# A minibinder at the surface of a bacterial ferredoxin domain

The starting design was a helical, 78-residue minibinder that sat against a short helix and a neighboring loop of its target, a bacterial 2Fe-2S ferredoxin-type domain-containing protein.

Target sequence: MAVYKVTFLPMNVTVEVDPAKFPLQEDGLPGSILDIALGNNIDLQHNCGGKCACTTCHVIVRSAAENLSKMEEDEEDRLDTAEGLTLHSRLGCQAVVGGDVVVEIPPSGRGGHKAPD

Starting binder sequence: DDFAKLLGIKNKFIRFLNRNEDLQAAAAGKKSEKEAKALRSSKLDEIREFFKDEPEHAELLLGDADLFLRFGTWVYNQ

Modelled complex:
């Protein structure tokens, strides 16, 4: 039974996910924003394969941050180097969904060559 | 301008706010200006210690409550 609604901005796509079906994909923690994005054909960059070793799966939490797993020190350390870091930033491969949530994928997270400048 | 000088430590300031949920509430506008200034004043030792390797930035953050709070609100709204 689908339990959580995850909305991806700016494309404004809401997917319903059932935690009993996690992981949806191989990359990122089971039930992470990355796992869910890949399982639902949402373009989210993940150069390190979702291993907390890059910042390309960077997302910005726009609603209900409390419904995401706690940020651990290794995620915080990796995020420190992210381009466009905000107070609401998470690594999509580490942020496990436990309820309804809205996240934004910044331009840097939507394809490797879309902004060559 | 002193605000522009703080941009270089935005990421470090974000880490400081991540560890200080009460200051996040102030940055979000959930506290009066007077309450936000009092809250900052209660954390001066923490600010000094956290930014000790950034002395020019620490001086700005410690010496000007309005600048500190304005930068915090800007960071929150990014």
């Amino acid at each position: 039974m689908a339990v959580y609604k995850v909305t991806f901005l700016p494309m404004n796509v809401t997917v319903e996910v059932d935690p009993a079906k996690f992981p949806l994909q191989e990359d990122g923690l089971p039930g992470s924003i990355l796992d869910i994005a890949l399982g639902n054909n949402i373009d989210l960059q993940h150069n390190c394969g979702g291993k907390c070793a890059c910042t390309t799966c960077h997302v910005i939490v726009r609603s209900a941050a409390e419904n995401l797993s706690k940020m651990e020190e290794d995620e915080e350390d990796r995020l420190d180097t992210a381009e466009g870091l905000t107070l609401h930033s998470r690594l999509g491969c580490q942020a496990v969904v436990g309820g309804d949530v809205v996240v934004e994928i910044p331009p840097s997270g939507r394809g490797g060559h879309k902004a060559p400048d | 301008d002193d605000f522009a000088k703080l941009l270089g430590i935005k990421n470090k300031f974000i880490r400081f706010l991540n560890r200080n949920e009460d200051l996040q509430a102030a940055a979000a506008g959930k506290k009066s200006e007077k309450e936000a200034k009092a809250l900052r004043s209660s954390k001066l030792d923490e600010i000094r210690e956290f930014f000790k390797d950034e002395p020019e930035h620490a001086e700005l953050l410690l010496g000007d409550a309005d600048l500190f709070l304005r930068f915090g609100t800007w960071v929150y709204n990014q």

The binder's first helix made most of the contacts, presenting arginines to the target's acidic E76 and D77 and nonpolar side chains to its L85–H88 loop. Binder Q24 in the second helix and Y76 in the fifth also lay against that loop. All structures here were modeled, and all binding outcomes were predicted from them rather than measured. Each round was compared with the parent sequence, the best design up to that point.

## The acidic helix and the leucine loop

Round 1 made I14V+R15K in the first helix. Binder I14 had rested on target L85, T86 and L87, while R15 formed salt bridges to target E76 and D77. As a result of the pair, predicted affinity was lost. The binder could not be placed reliably, so its new contacts were unknown. Even conservative substitutions may matter: valine is a carbon smaller than isoleucine, and lysine lacks arginine's broad hydrogen-bonding group.

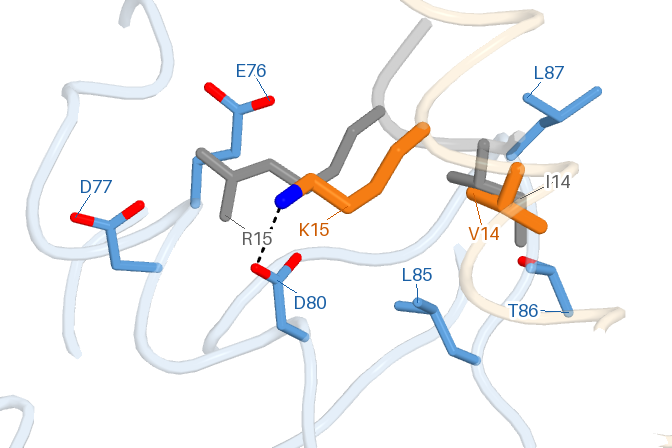
I14V+R15K beside target E76, D77, D80 and L85–L87, with old side chains gray, new ones orange and target residues blue. Each close-up shows one of several predicted models, with close polar atoms joined by dashes; only those that persist from model to model count as bonds in the text.

Round 2 tried I14M+Y76T. Both positions faced the loop, where binder Y76 touched target L87 and H88 and hydrogen-bonded to H88 through its own backbone. After these substitutions, the binder was predicted to bind far more loosely. No dependable complex emerged; flexible methionine and short threonine may have covered the loop poorly.

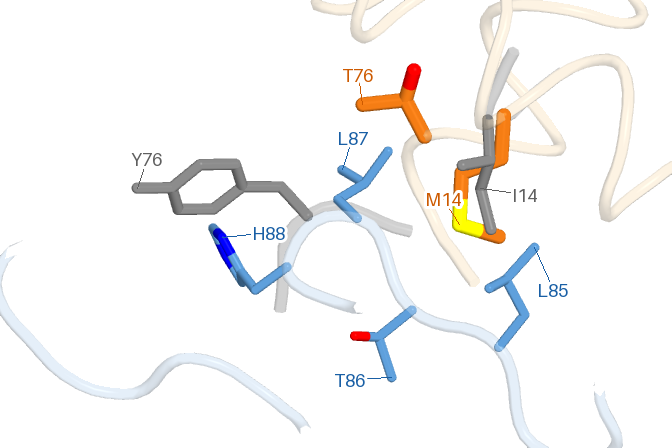
I14M+Y76T beside target L85, T86, L87 and H88.

Round 3, R15A+Y76H, replaced the salt-bridging arginine and the tyrosine lying on target L87 and H88. The predicted outcome, relative to the parent sequence, was a loss. The binding geometry was uncertain, but alanine cannot form salt bridges, and histidine offers a smaller, more polar ring.

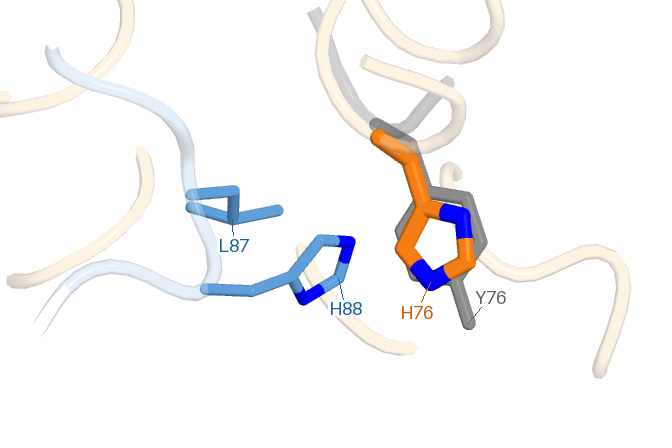
Y76H beside target L87 and H88.

Round 4 made N11D+L17I in the first helix. Binder N11 had hydrogen-bonded to the backbone of target D80 and touched L85, while binder L17 met target L87. The model suggested that the pair left affinity much lower, with no settled placement. Aspartate may have removed a hydrogen-bond donor while bringing negative charge toward an acidic surface, and isoleucine's branching may have fitted less well.

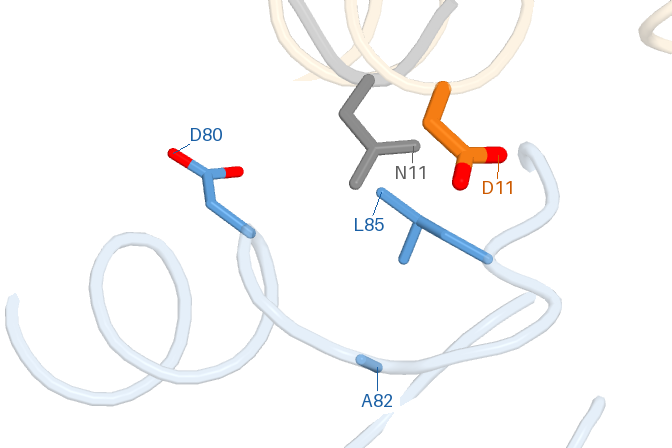
N11D beside target D80, A82 and L85.

Round 5 tested I14M+N18Y, altering the loop-facing isoleucine and a first-helix asparagine that only grazed target M71, E76 and L87. As a result, much of the predicted affinity was lost. No trustworthy contacts were available. Methionine had now appeared in two weakened designs, although tyrosine's bulk could also have contributed.

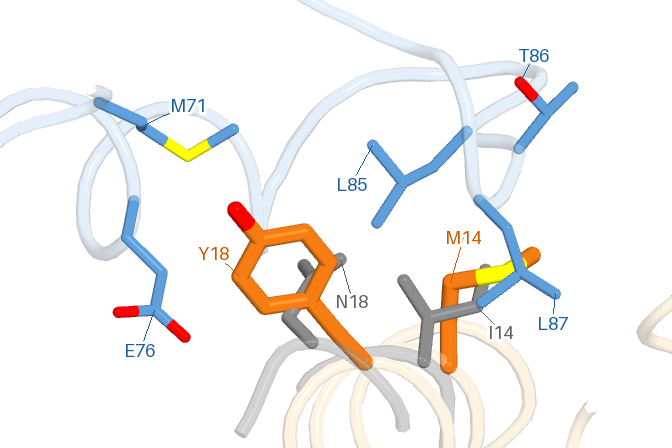
I14M+N18Y beside target M71, E76 and L85–L87.

Round 6, N11D+R15L, changed the binder residues that held the target's D80 backbone and its E76 and D77 side chains. Afterward, the binder was expected to bind far more loosely. Its position was unresolved, but adding an acid while removing a base plausibly made it a poorer electrostatic match.

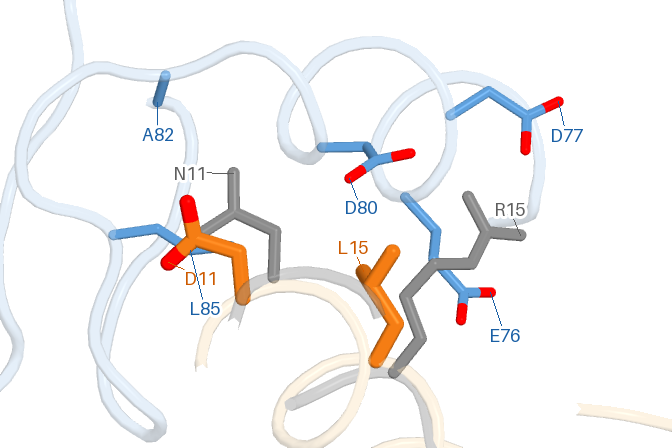
N11D+R15L beside target E76, D77, D80, A82 and L85.

Round 7 introduced R15H+Y76L, again at the arginine facing the target's acids and the tyrosine on its loop. Against the parent sequence, the computed outcome was a large loss, without a reliable arrangement to inspect. Histidine, shorter and mostly uncharged, probably could not stand in for arginine, and leucine may not have matched tyrosine's flat surface.

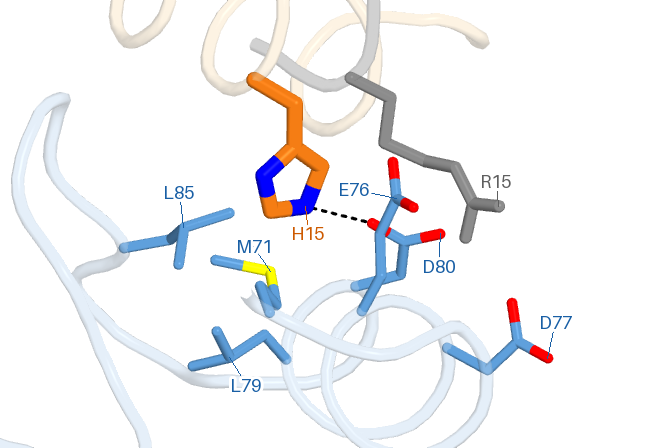
R15H beside target M71, E76, D77, L79, D80 and L85.

## The target's backbone and the binder's C-terminal end

Round 8 made K10Y+Q78E. Binder K10, in the first helix, had hydrogen-bonded to the backbone of target L85, and the terminal Q78 brushed target R62 and T86. The model suggested that affinity stayed about where it was. Y10 kept the hydrogen bond, and E78 lightly touched only T86. A bond to backbone needs no charged partner, which may explain why tyrosine was tolerated. The pair was not carried forward.

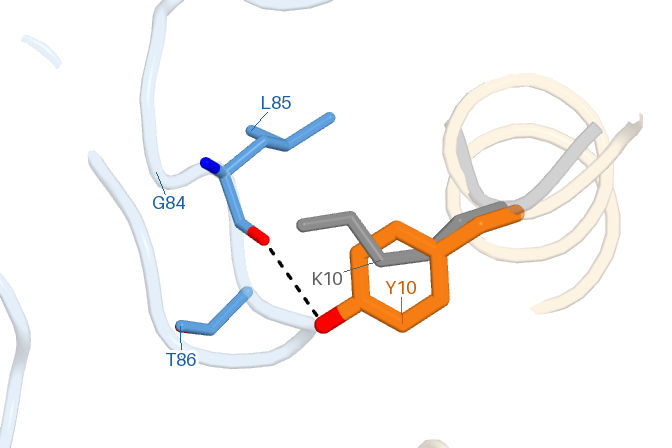
K10Y beside target G84, L85 and T86.

Round 9 tried N11F+V75K. Binder N11 had engaged target D80 and L85, whereas V75, in the fifth helix, scarcely reached target L87. As a result of these substitutions, predicted affinity fell sharply, and no clear binding mode remained. Phenylalanine's side chain cannot reproduce asparagine's hydrogen bond, and lysine may have been unwelcome near a leucine.

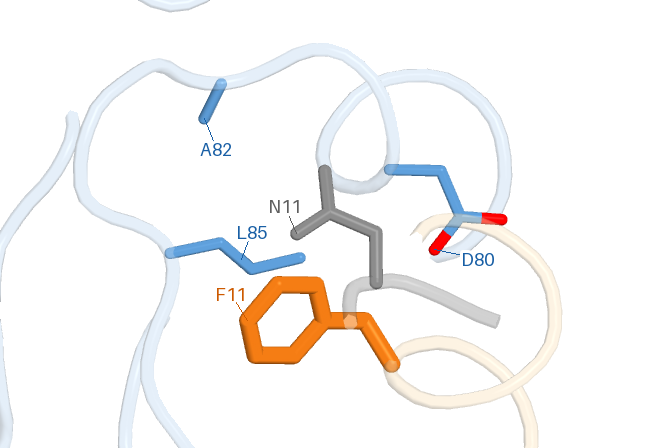
N11F beside target D80, A82 and L85.

Round 10, N11K+Y76A, replaced the same asparagine and the ring covering target L87 and H88. After this change, the binder was predicted to bind more loosely. The new contacts were uncertain, but alanine presumably gave up packing. Acidic, aromatic and basic replacements of N11 had all accompanied losses, hinting that its compact amide mattered, though it was never changed alone.

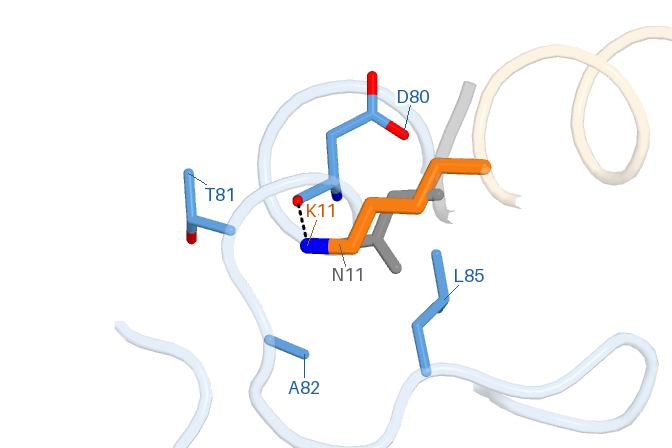
N11K beside target D80, T81, A82 and L85.

## The helices behind the contact surface

Round 11 made A27F+S41E in the binder's second and third helices, where neither original residue consistently touched the target. Compared with the parent sequence, still the starting design, the predicted outcome was a gain. Neither new residue made a lasting contact either. Elsewhere, binder N18 gained a hydrogen bond to target E76, and the backbone of binder Q78 gained one to target R62. A subtle shift of the helices was one possible cause, but direct contacts did not explain the result. Both substitutions entered the parent sequence.

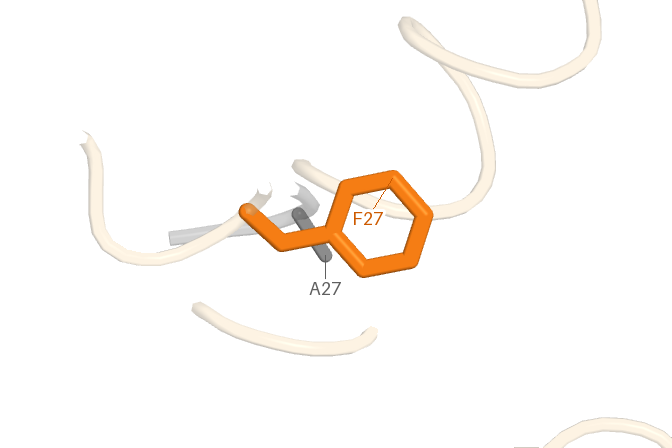
A27F, with no target residue near enough to be drawn.

## The first helix and the tail

Round 12 tested R15N+Q78Y. Binder R15 had paired with target E76 and D77, and Q78 now leaned on target T86 as well as bonding to R62. As a result of the pair, a large share of predicted affinity was lost. The complex was poorly defined; asparagine probably lacked both the reach and the charge of arginine.

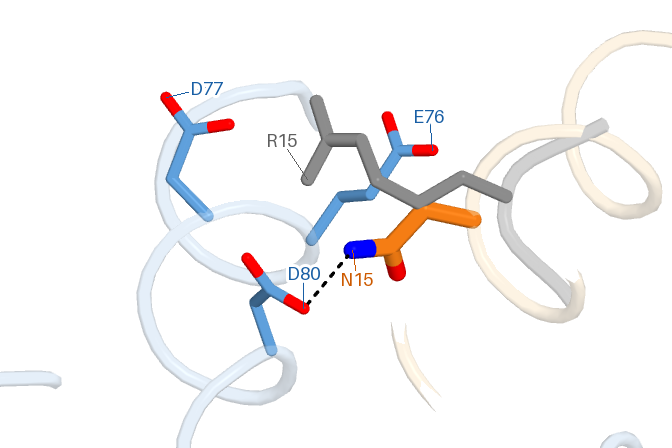
R15N beside target E76, D77 and D80.

Round 13 made I14L+Y76F at the binder residues that together covered target L85 through H88. Afterward, the binder was expected to bind much more loosely, and it had no convincing placement. Both replacements were nonpolar, so hydrophobicity alone seemed insufficient. Isoleucine's exact shape, tyrosine's hydroxyl or both may have mattered, although the tyrosine's bond to target H88 had not used that hydroxyl.

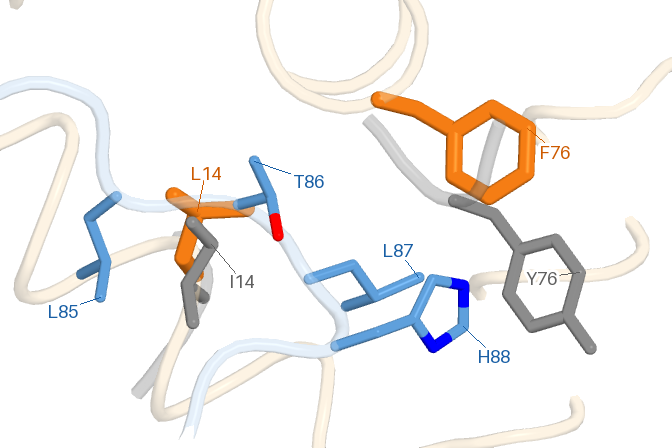
I14L+Y76F beside target L85, T86, L87 and H88.

Round 14, R15Y+Q78W, put aromatic rings in place of the salt-bridging arginine and the glutamine at target R62 and T86. Relative to the parent sequence, the modeled outcome was a large loss. No firm contacts could be read, but the result again fitted a preference for arginine at binder position 15, with tryptophan's bulk a possible further cost.

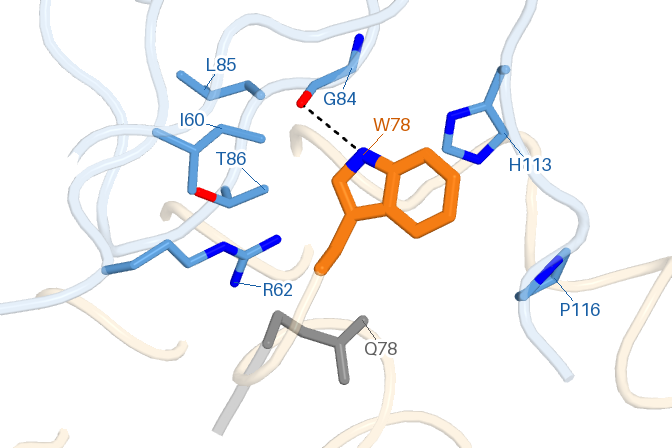
Q78W among target residues including R62, T86, H113 and P116.

Round 15 tried V75Y+Q78L. Binder V75 had skimmed target L87, and Q78 had met target R62 and T86. The model suggested that the pair left affinity far lower, with the binder's orientation in doubt. Since the first helix was unchanged in sequence, the C-terminal end appeared to matter too, perhaps through crowding at position 75 or lost polarity at 78.

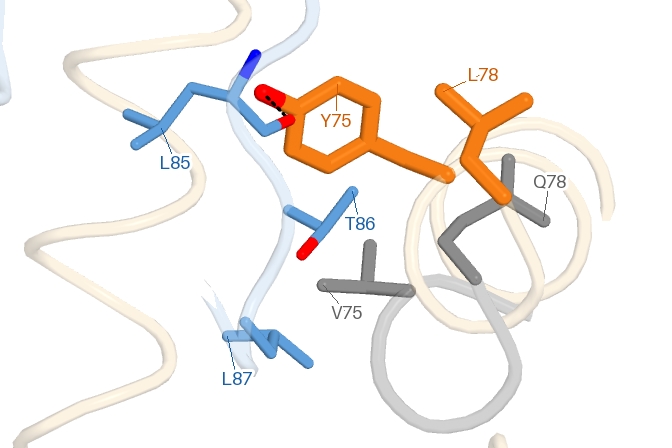
V75Y+Q78L beside target L85, T86 and L87.

Round 16 made K12D+N18R in the first helix. Binder K12 had no persistent target contact, while N18 hydrogen-bonded to target E76. As a result of these substitutions, predicted affinity rose greatly. D12 likewise made no regular contact, but R18 lay against target M71 and E76 and formed salt bridges with E76 and D80. Arginine's long chain and charged tip probably suited this junction of nonpolar and acidic surface, although its effect was not separated from that of K12D. Both were kept.

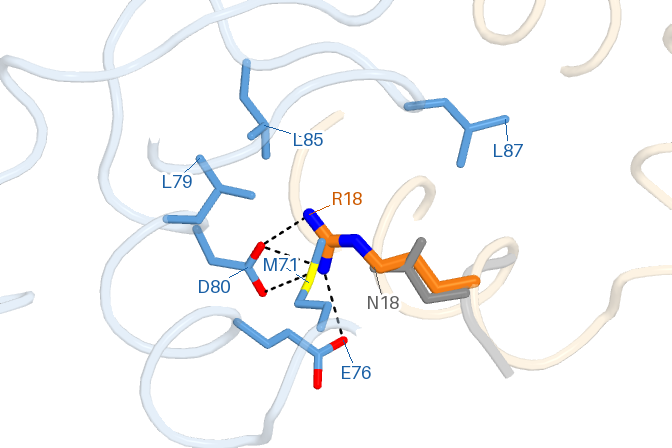
N18R beside target M71, E76, L79, D80, L85 and L87.

## The interface as a whole

The best design carried K12D+N18R+A27F+S41E and was predicted to bind far better than the start. Its confidently modeled interface retained the original contacts, and binder R15 also reached target D80.

Final binder sequence: DDFAKLLGIKNDFIRFLRRNEDLQAAFAGKKSEKEAKALRESKLDEIREFFKDEPEHAELLLGDADLFLRFGTWVYNQ

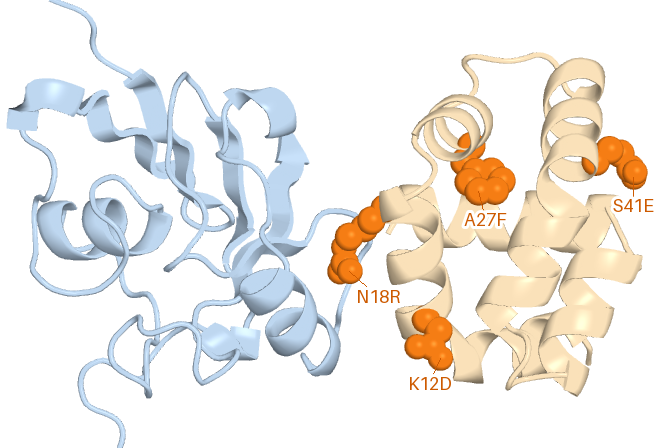
The final complex, with the target pale blue, the binder pale orange and the side chains changed from the start as orange spheres.

The predictions favored arginines at binder positions 15, 18 and 19, facing the target's acidic patch of E76, D77 and D80. Over the target's L85–H88 loop, they favored keeping the nonpolar I14 and L17 and the aromatic Y76, with binder Q24 alongside. Hydrogen bonds completed the fit: binder N11's small amide and K10 reached the target's backbone, with tyrosine apparently tolerated at 10, and the backbone of binder Q78 met target R62.

They disfavored designs that replaced binder N11, I14, R15 or Y76, even with close relatives, or that put lysine or tyrosine at 75. Because substitutions always came in pairs, each of these preferences remained an inference. Overall, the predictions favored preserving the close fit on the loop while bringing long, positively charged side chains to the acidic helix.